# Substitutions in a minibinder against a PLP-dependent aminotransferase-fold enzyme

The target is an aminotransferase class I/II-fold pyridoxal phosphate-dependent enzyme from Pseudomonadota.

Target sequence: MGICGSVIDEAIAAQVLEQRDRLLSDTHARIGQRLKTMREWIAGEPLVDWVEPTGGVVCLPHLSGLVGRDMTRFHQRLLADHGTYVGPGHWFDMPAQFVRIGFDWPTAAELQQGLAGISAAMRVELAAS

Starting binder sequence: MFYRIRKRRGDRRNIFFFDAPSVDDFLDDMGIRPDEIERDGNTIRIRYRDDDGDLATLEFERR

Backbone model:
Amino acid sequence: MGICGSVIDEAIAAQVLEQRDRLLSDTHARIGQRLKTMREWIAGEPLVDWVEPTGGVVCLPHLSGLVGRDMTRFHQRLLADHGTYVGPGHWFDMPAQFVRIGFDWPTAAELQQGLAGISAAMRVELAAS
Amino acid sequence: MFYRIRKRRGDRRNIFFFDAPSVDDFLDDMGIRPDEIERDGNTIRIRYRDDDGDLATLEFERR
């Protein structure tokens, strides 16, 4: 055990504690921006609707455009073609067209890329017979 | 309890929006048949061949 490393670790910990209130405020602002991204996606994507979450970092969009479609194939293509995965509805006792999205989990760029991938994969699914 | 999922295929990083509730359920849903399963503490690593024939690794980290 390095005594020098222990002193540095304590100084870093004290610095983090002094910045705690700033970190909490920044987290709240980030979550607000992520929710704004989700709202913009829902507004621009006619194949999806939702009950907007009142808080938290998770939402349950409804892929209404895919009612009657093979959701297993949709999820498999989404991962294979777009590297993206969202929670399938059957894991939380919802119809298969509901998905669970944790919108603070990815980076801001990953969130935008993932949502675009979902939109693209929905259109591929609709074009398939 | 949930597992955090990461997938590696070359230099590409997959985007997962949530933690999986079960390793087996995720693999079943995705139709993934593991070639290798490795456990290291709270981490489970699955190696498999994807649809393109490329080697991929899934890491499930217990939360």

All structures and binding outcomes reported here are predictions, not measurements.

## 1. Binder positions 14 and 15

Asn14→Met and Ile15→Tyr leave computed binding essentially unchanged from the starting design, which remains the template for further mutants. Within a binder loop, Met14 reaches target Gly83, while position 15 trades glancing contact with Gly83 and Thr84 for contact with Glu110.

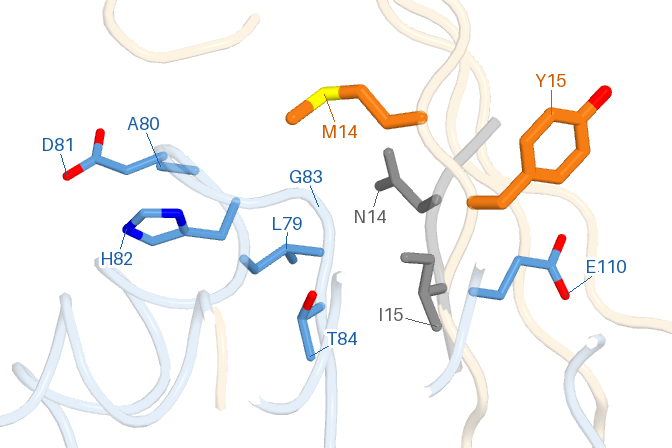
Asn14→Met and Ile15→Tyr near target Gly83, Thr84 and Glu110, with old side chains gray, new ones orange and target residues blue. Throughout, dashed lines are the polar contacts of just the one model drawn; the text counts only contacts that most of the models share.

## 2. Binder positions 18 and 29

With Phe18→Thr and Asp29→Phe, computed binding goes up, and this mutant becomes the template. Thr18 keeps the loop against target Tyr85 and Val86 and adds a hydrogen bond to Arg100. In the binder's first helix, Phe29 gives up aspartate's hydrogen bonds to target His90 and Trp91 but contacts both, along with Thr72, His75 and Pro88. This ring-rich patch plausibly suits an aromatic side chain, although neither substitution is tested alone.

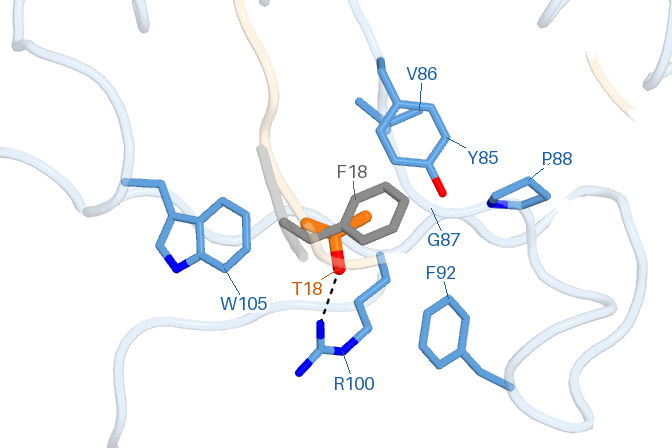
Phe18→Thr beside target Tyr85, Val86 and Arg100.

## 3. Binder positions 25 and 26

Asp25→Asn with Phe26→Leu sends computed binding down, so the template stays. Helix residue Asp25 only grazes target Trp91, whereas Phe26 lies against Leu79, Tyr85 and Trp91. The mutant cannot be placed reliably on the target, so blaming the lost ring is only an inference.

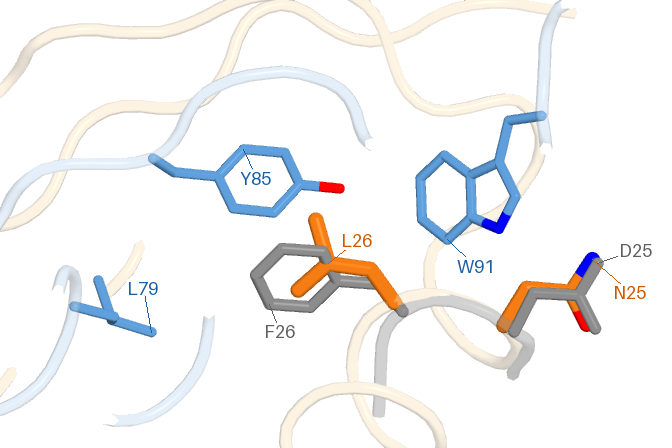
Asp25→Asn and Phe26→Leu near target Leu79, Tyr85 and Trp91.

## 4. Binder positions 14 and 15

Computed binding holds level with Asn14→Leu and Ile15→Asn, which are not kept. Leu14 rests on target Gly83. Asn15 loses isoleucine's contacts with target Thr84 and Gln113 but preserves the backbone hydrogen bonds to Gly83 and Tyr85, which may matter more than the side chain.

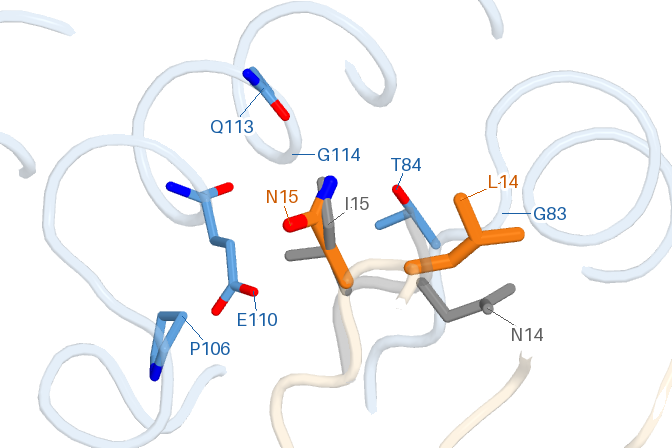
Asn14→Leu and Ile15→Asn near target Gly83, Thr84 and Glu110.

## 5. Binder positions 15 and 19

Ile15→Val and Asp19→Glu raise computed binding, and both enter the template. Val15 touches less of the target but keeps its backbone bonds. Glu19, in the same loop, retains contacts with target Tyr85 and Trp105 and adds a salt bridge to Arg100. Its extra methylene probably brings the carboxylate within reach.

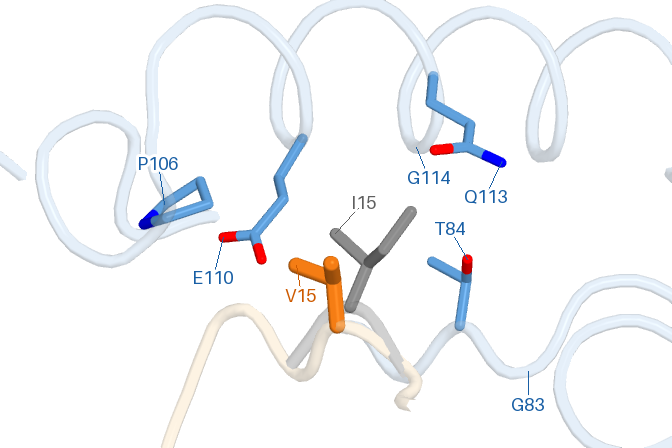
Ile15→Val near target Gly83, Thr84 and Glu110.

## 6. Binder positions 18 and 63

For Thr18→Gly with Arg63→Gln, computed binding goes up, giving a new template. Gly18 exchanges threonine's contacts for a backbone hydrogen bond to target Tyr85, and the terminal Gln63 loses a faint contact with Trp105. Binder Arg6 gains a salt bridge to target Glu110, while binder Val15 and Phe17 lose backbone bonds. These mixed changes do not clearly explain the gain.

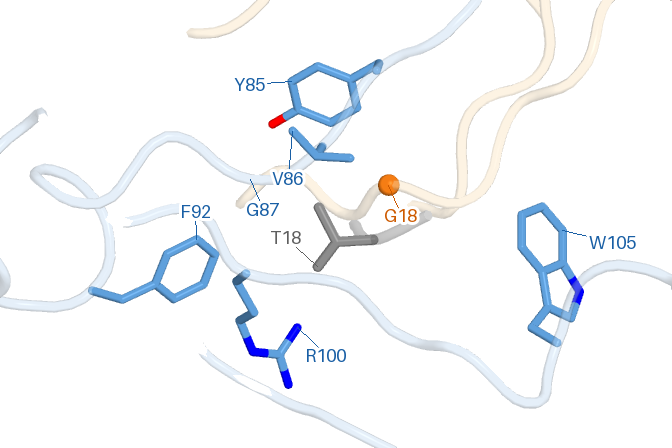
Thr18→Gly beside target Tyr85, Val86 and Arg100.

## 7. Binder positions 4, 16 and 20

Computed binding goes down with Arg4→Ile, Phe16→Tyr and Ala20→Gly, and none is retained. Ile4, in the first strand, still meets target Trp105, and position 16 shifts from Thr84 to Tyr85 and Trp105. Gly20 lacks the methyl group that rests on target Trp91, one possible cause.

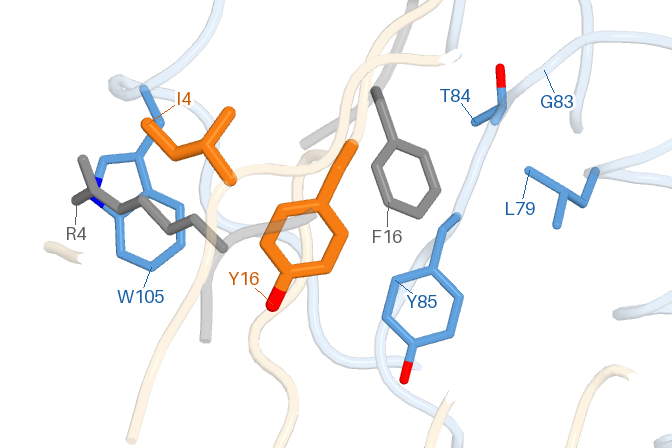
Arg4→Ile and Phe16→Tyr near target Thr84, Tyr85 and Trp105.

## 8. Binder positions 26 and 30

Phe26→Tyr and Met30→Leu lower computed binding sharply, and the template stands. Tyr26 keeps target Tyr85 but loses Leu79 and Trp91. Leu30 keeps target His75 and Gln76 but loses Leu79 and Tyr85. An added hydroxyl and a shorter, branched chain may fit this largely nonpolar surface poorly.

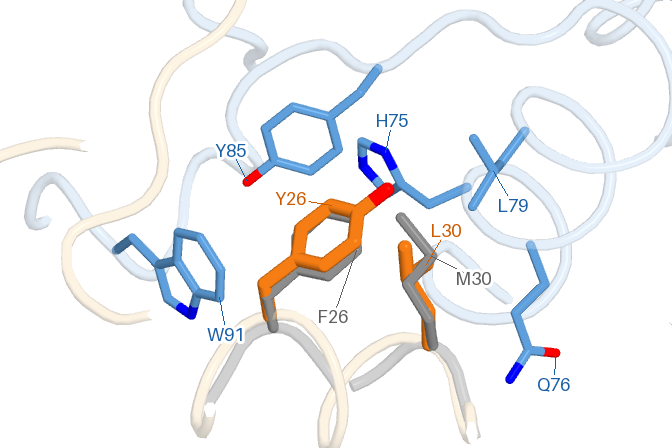
Phe26→Tyr and Met30→Leu near target His75, Leu79, Tyr85 and Trp91.

## 9. Binder positions 4 and 7

Arg4→Met and Lys7→Leu make little difference to computed binding and are not adopted. Met4 lies on target Trp105 as arginine does. Leu7 replaces a hydrogen bond to the target's Leu79 backbone with contact at Gly83. Neither strand position appears to need its charge here.

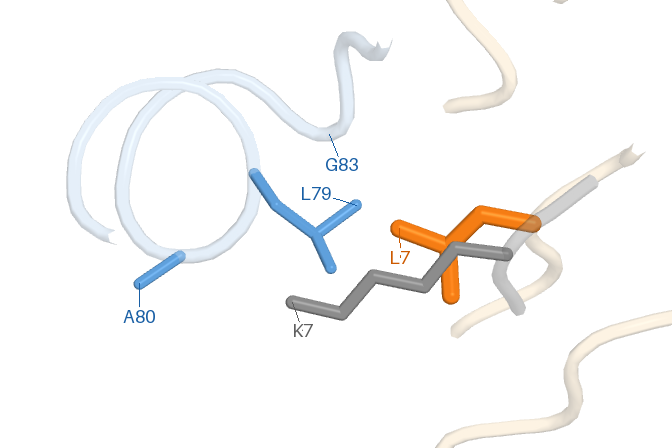
Lys7→Leu near target Leu79, Ala80 and Gly83.

## 10. Binder positions 29 and 32

With Phe29→Trp and Ile32→Val, computed binding goes down, leaving the template in place. Trp29 keeps phenylalanine's partners and adds a hydrogen bond to target Thr72, while loop residue Val32 loses only a slight touch on Leu79. The contacts do not account for the decline.

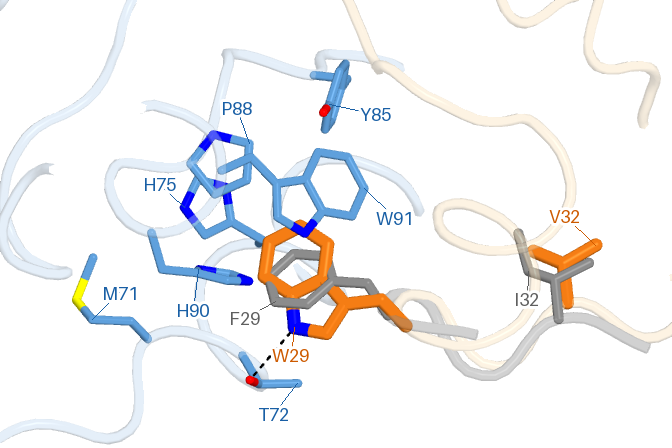
Phe29→Trp and Ile32→Val, with target Thr72, His75, His90 and Trp91.

## 11. Binder positions 18 and 30

A steep drop in computed binding follows Gly18→Val and Met30→Ile, which are discarded. No dependable bound arrangement emerges. In the template, Gly18 bonds to the target's Tyr85 backbone, and Met30 spans His75, Gln76, Leu79 and Tyr85. As in mutant 8, a branched replacement for methionine may fit badly, but Val18 could also contribute.

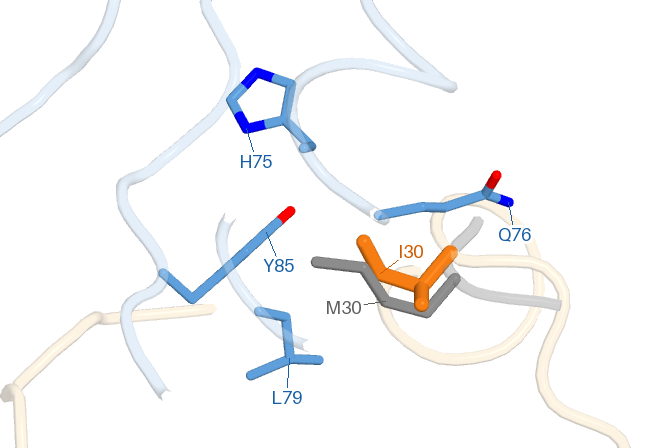
Met30→Ile near target His75, Gln76, Leu79 and Tyr85.

## 12. Binder positions 6 and 7

Arg6→Tyr and Lys7→Leu leave computed binding about the same, so the template is unchanged. Tyr6 gives up target Trp105 and the Glu110 salt bridge, and Leu7 only brushes Leu79 and Gly83. New backbone bonds from binder Phe17 to target Tyr85 and Gly102 may compensate.

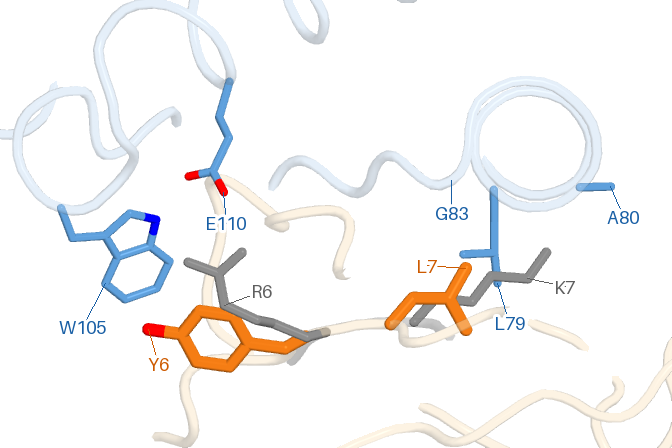
Arg6→Tyr and Lys7→Leu near target Leu79, Trp105 and Glu110.

## 13. Binder positions 16 and 17

Under Phe16→Met and Phe17→Leu, computed binding goes up markedly, and the mutant becomes the template. Met16 moves from target Thr84 to Leu79 and Tyr85, and its backbone bonds to Trp105. Leu17 leaves target Trp105 for a hydrophobic pocket of Val86, Ile101, Pro106 and Leu111, forming backbone bonds with Tyr85 and Gly102. Binder Val15 also regains its backbone bonds. The smaller side chains seem to let the loop seat more closely.

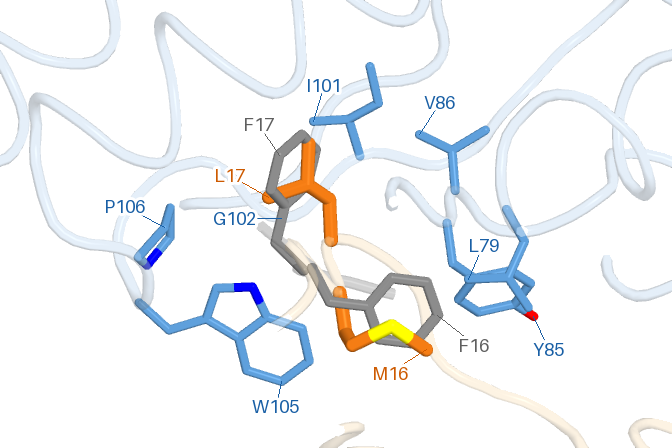
Phe16→Met and Phe17→Leu among target Tyr85, Val86, Ile101 and Pro106.

## 14. Binder positions 16 and 19

Met16→Val with Glu19→Gln takes computed binding far down, and both are dropped. Val16 only skims the target and loses the backbone bond to Trp105. Neutral Gln19 reduces the salt bridge with target Arg100 to a hydrogen bond and loses Trp105. Either loss could be responsible.

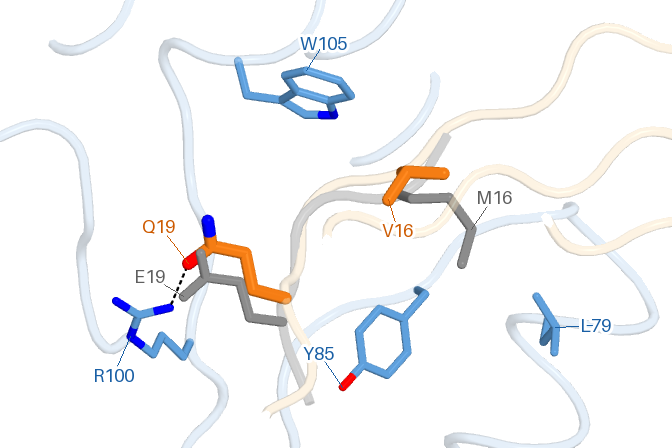
Met16→Val and Glu19→Gln near target Tyr85, Arg100 and Trp105.

## 15. Binder positions 4, 7 and 17

Computed binding falls heavily with Arg4→Val, Lys7→Leu and Leu17→Phe, so the template holds. Val4 still contacts target Trp105, and the loosely touching Leu7 is tolerated in earlier mutants. Phe17 occupies the pocket but loses the backbone bond to target Gly102. The ring may be too bulky, consistent with mutant 13, though Val4 is not excluded.

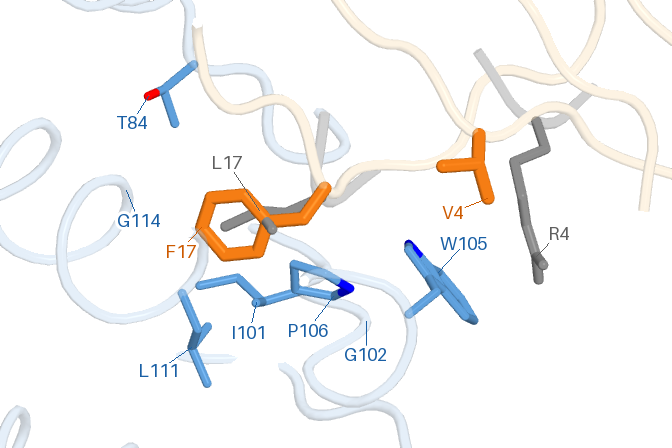
Arg4→Val and Leu17→Phe near target Ile101, Gly102, Trp105 and Leu111.

## 16. Binder positions 12 and 19

Arg12→Phe and Glu19→Asn bring computed binding down substantially and are not carried forward. Loop position 12 goes from no stable contact to grazing target Gln113. Short, neutral Asn19 keeps its backbone bond to target Tyr85 but loses Arg100 and Trp105, again suggesting a need for a long acidic side chain.

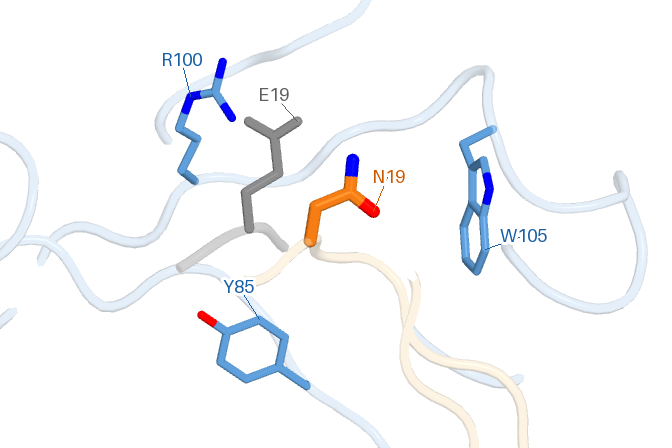
Glu19→Asn near target Tyr85, Arg100 and Trp105.

## 17. Binder positions 14, 25 and 38

With Asn14→Arg, Asp25→Ala and Glu38→Thr, computed binding goes up, and all three are kept. Arg14 and Ala25 preserve contacts with target Gly83 and Trp91, respectively, and position 38, in the second strand, stays off the interface. Binder Lys7 trades target Leu79 for a salt bridge to Glu110, while binder Gly18 loses its backbone bond. The higher positive charge may favor the new bridge, but the cause is unresolved.

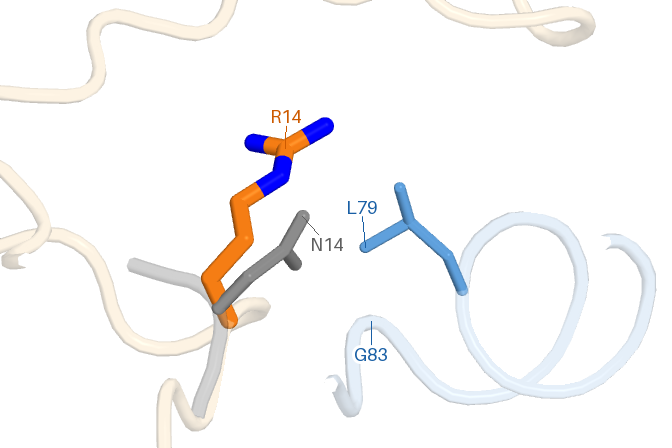
Asn14→Arg near target Leu79 and Gly83.

## Final design and target preferences

Mutant 17 is the best design overall, with a confidently modelled interface and computed binding far above the start.

Final binder sequence: MFYRIRKRRGDRRRVMLGEAPSVDAFLDFMGIRPDEITRDGNTIRIRYRDDDGDLATLEFERQ

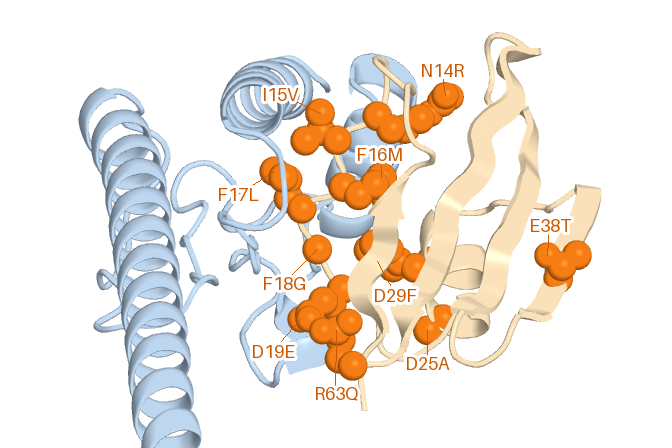
The final complex, with the target pale blue, the binder pale orange and side chains that differ from the start as orange spheres.

The predictions favor a binder loop whose backbone pairs with target Gly83, Tyr85 and Gly102. On that loop, they favor flexible Met16 against target Tyr85, Leu17 in the pocket formed by Val86, Ile101, Pro106 and Leu111, and Glu19 reaching Arg100. On the binder helix, they favor Phe26 against target Tyr85, Phe29 among His75, Pro88, His90 and Trp91, and unbranched Met30 across His75 and Leu79. Binder positions 7, 14 and 15 tolerate varied side chains.

Because substitutions come in groups, the cautions are inferences. The predictions disfavor a neutral amide at binder position 19, a ring at 17, valine at 16, branched chains at 30 and, less clearly, replacing Ala20, Phe26 or Phe29.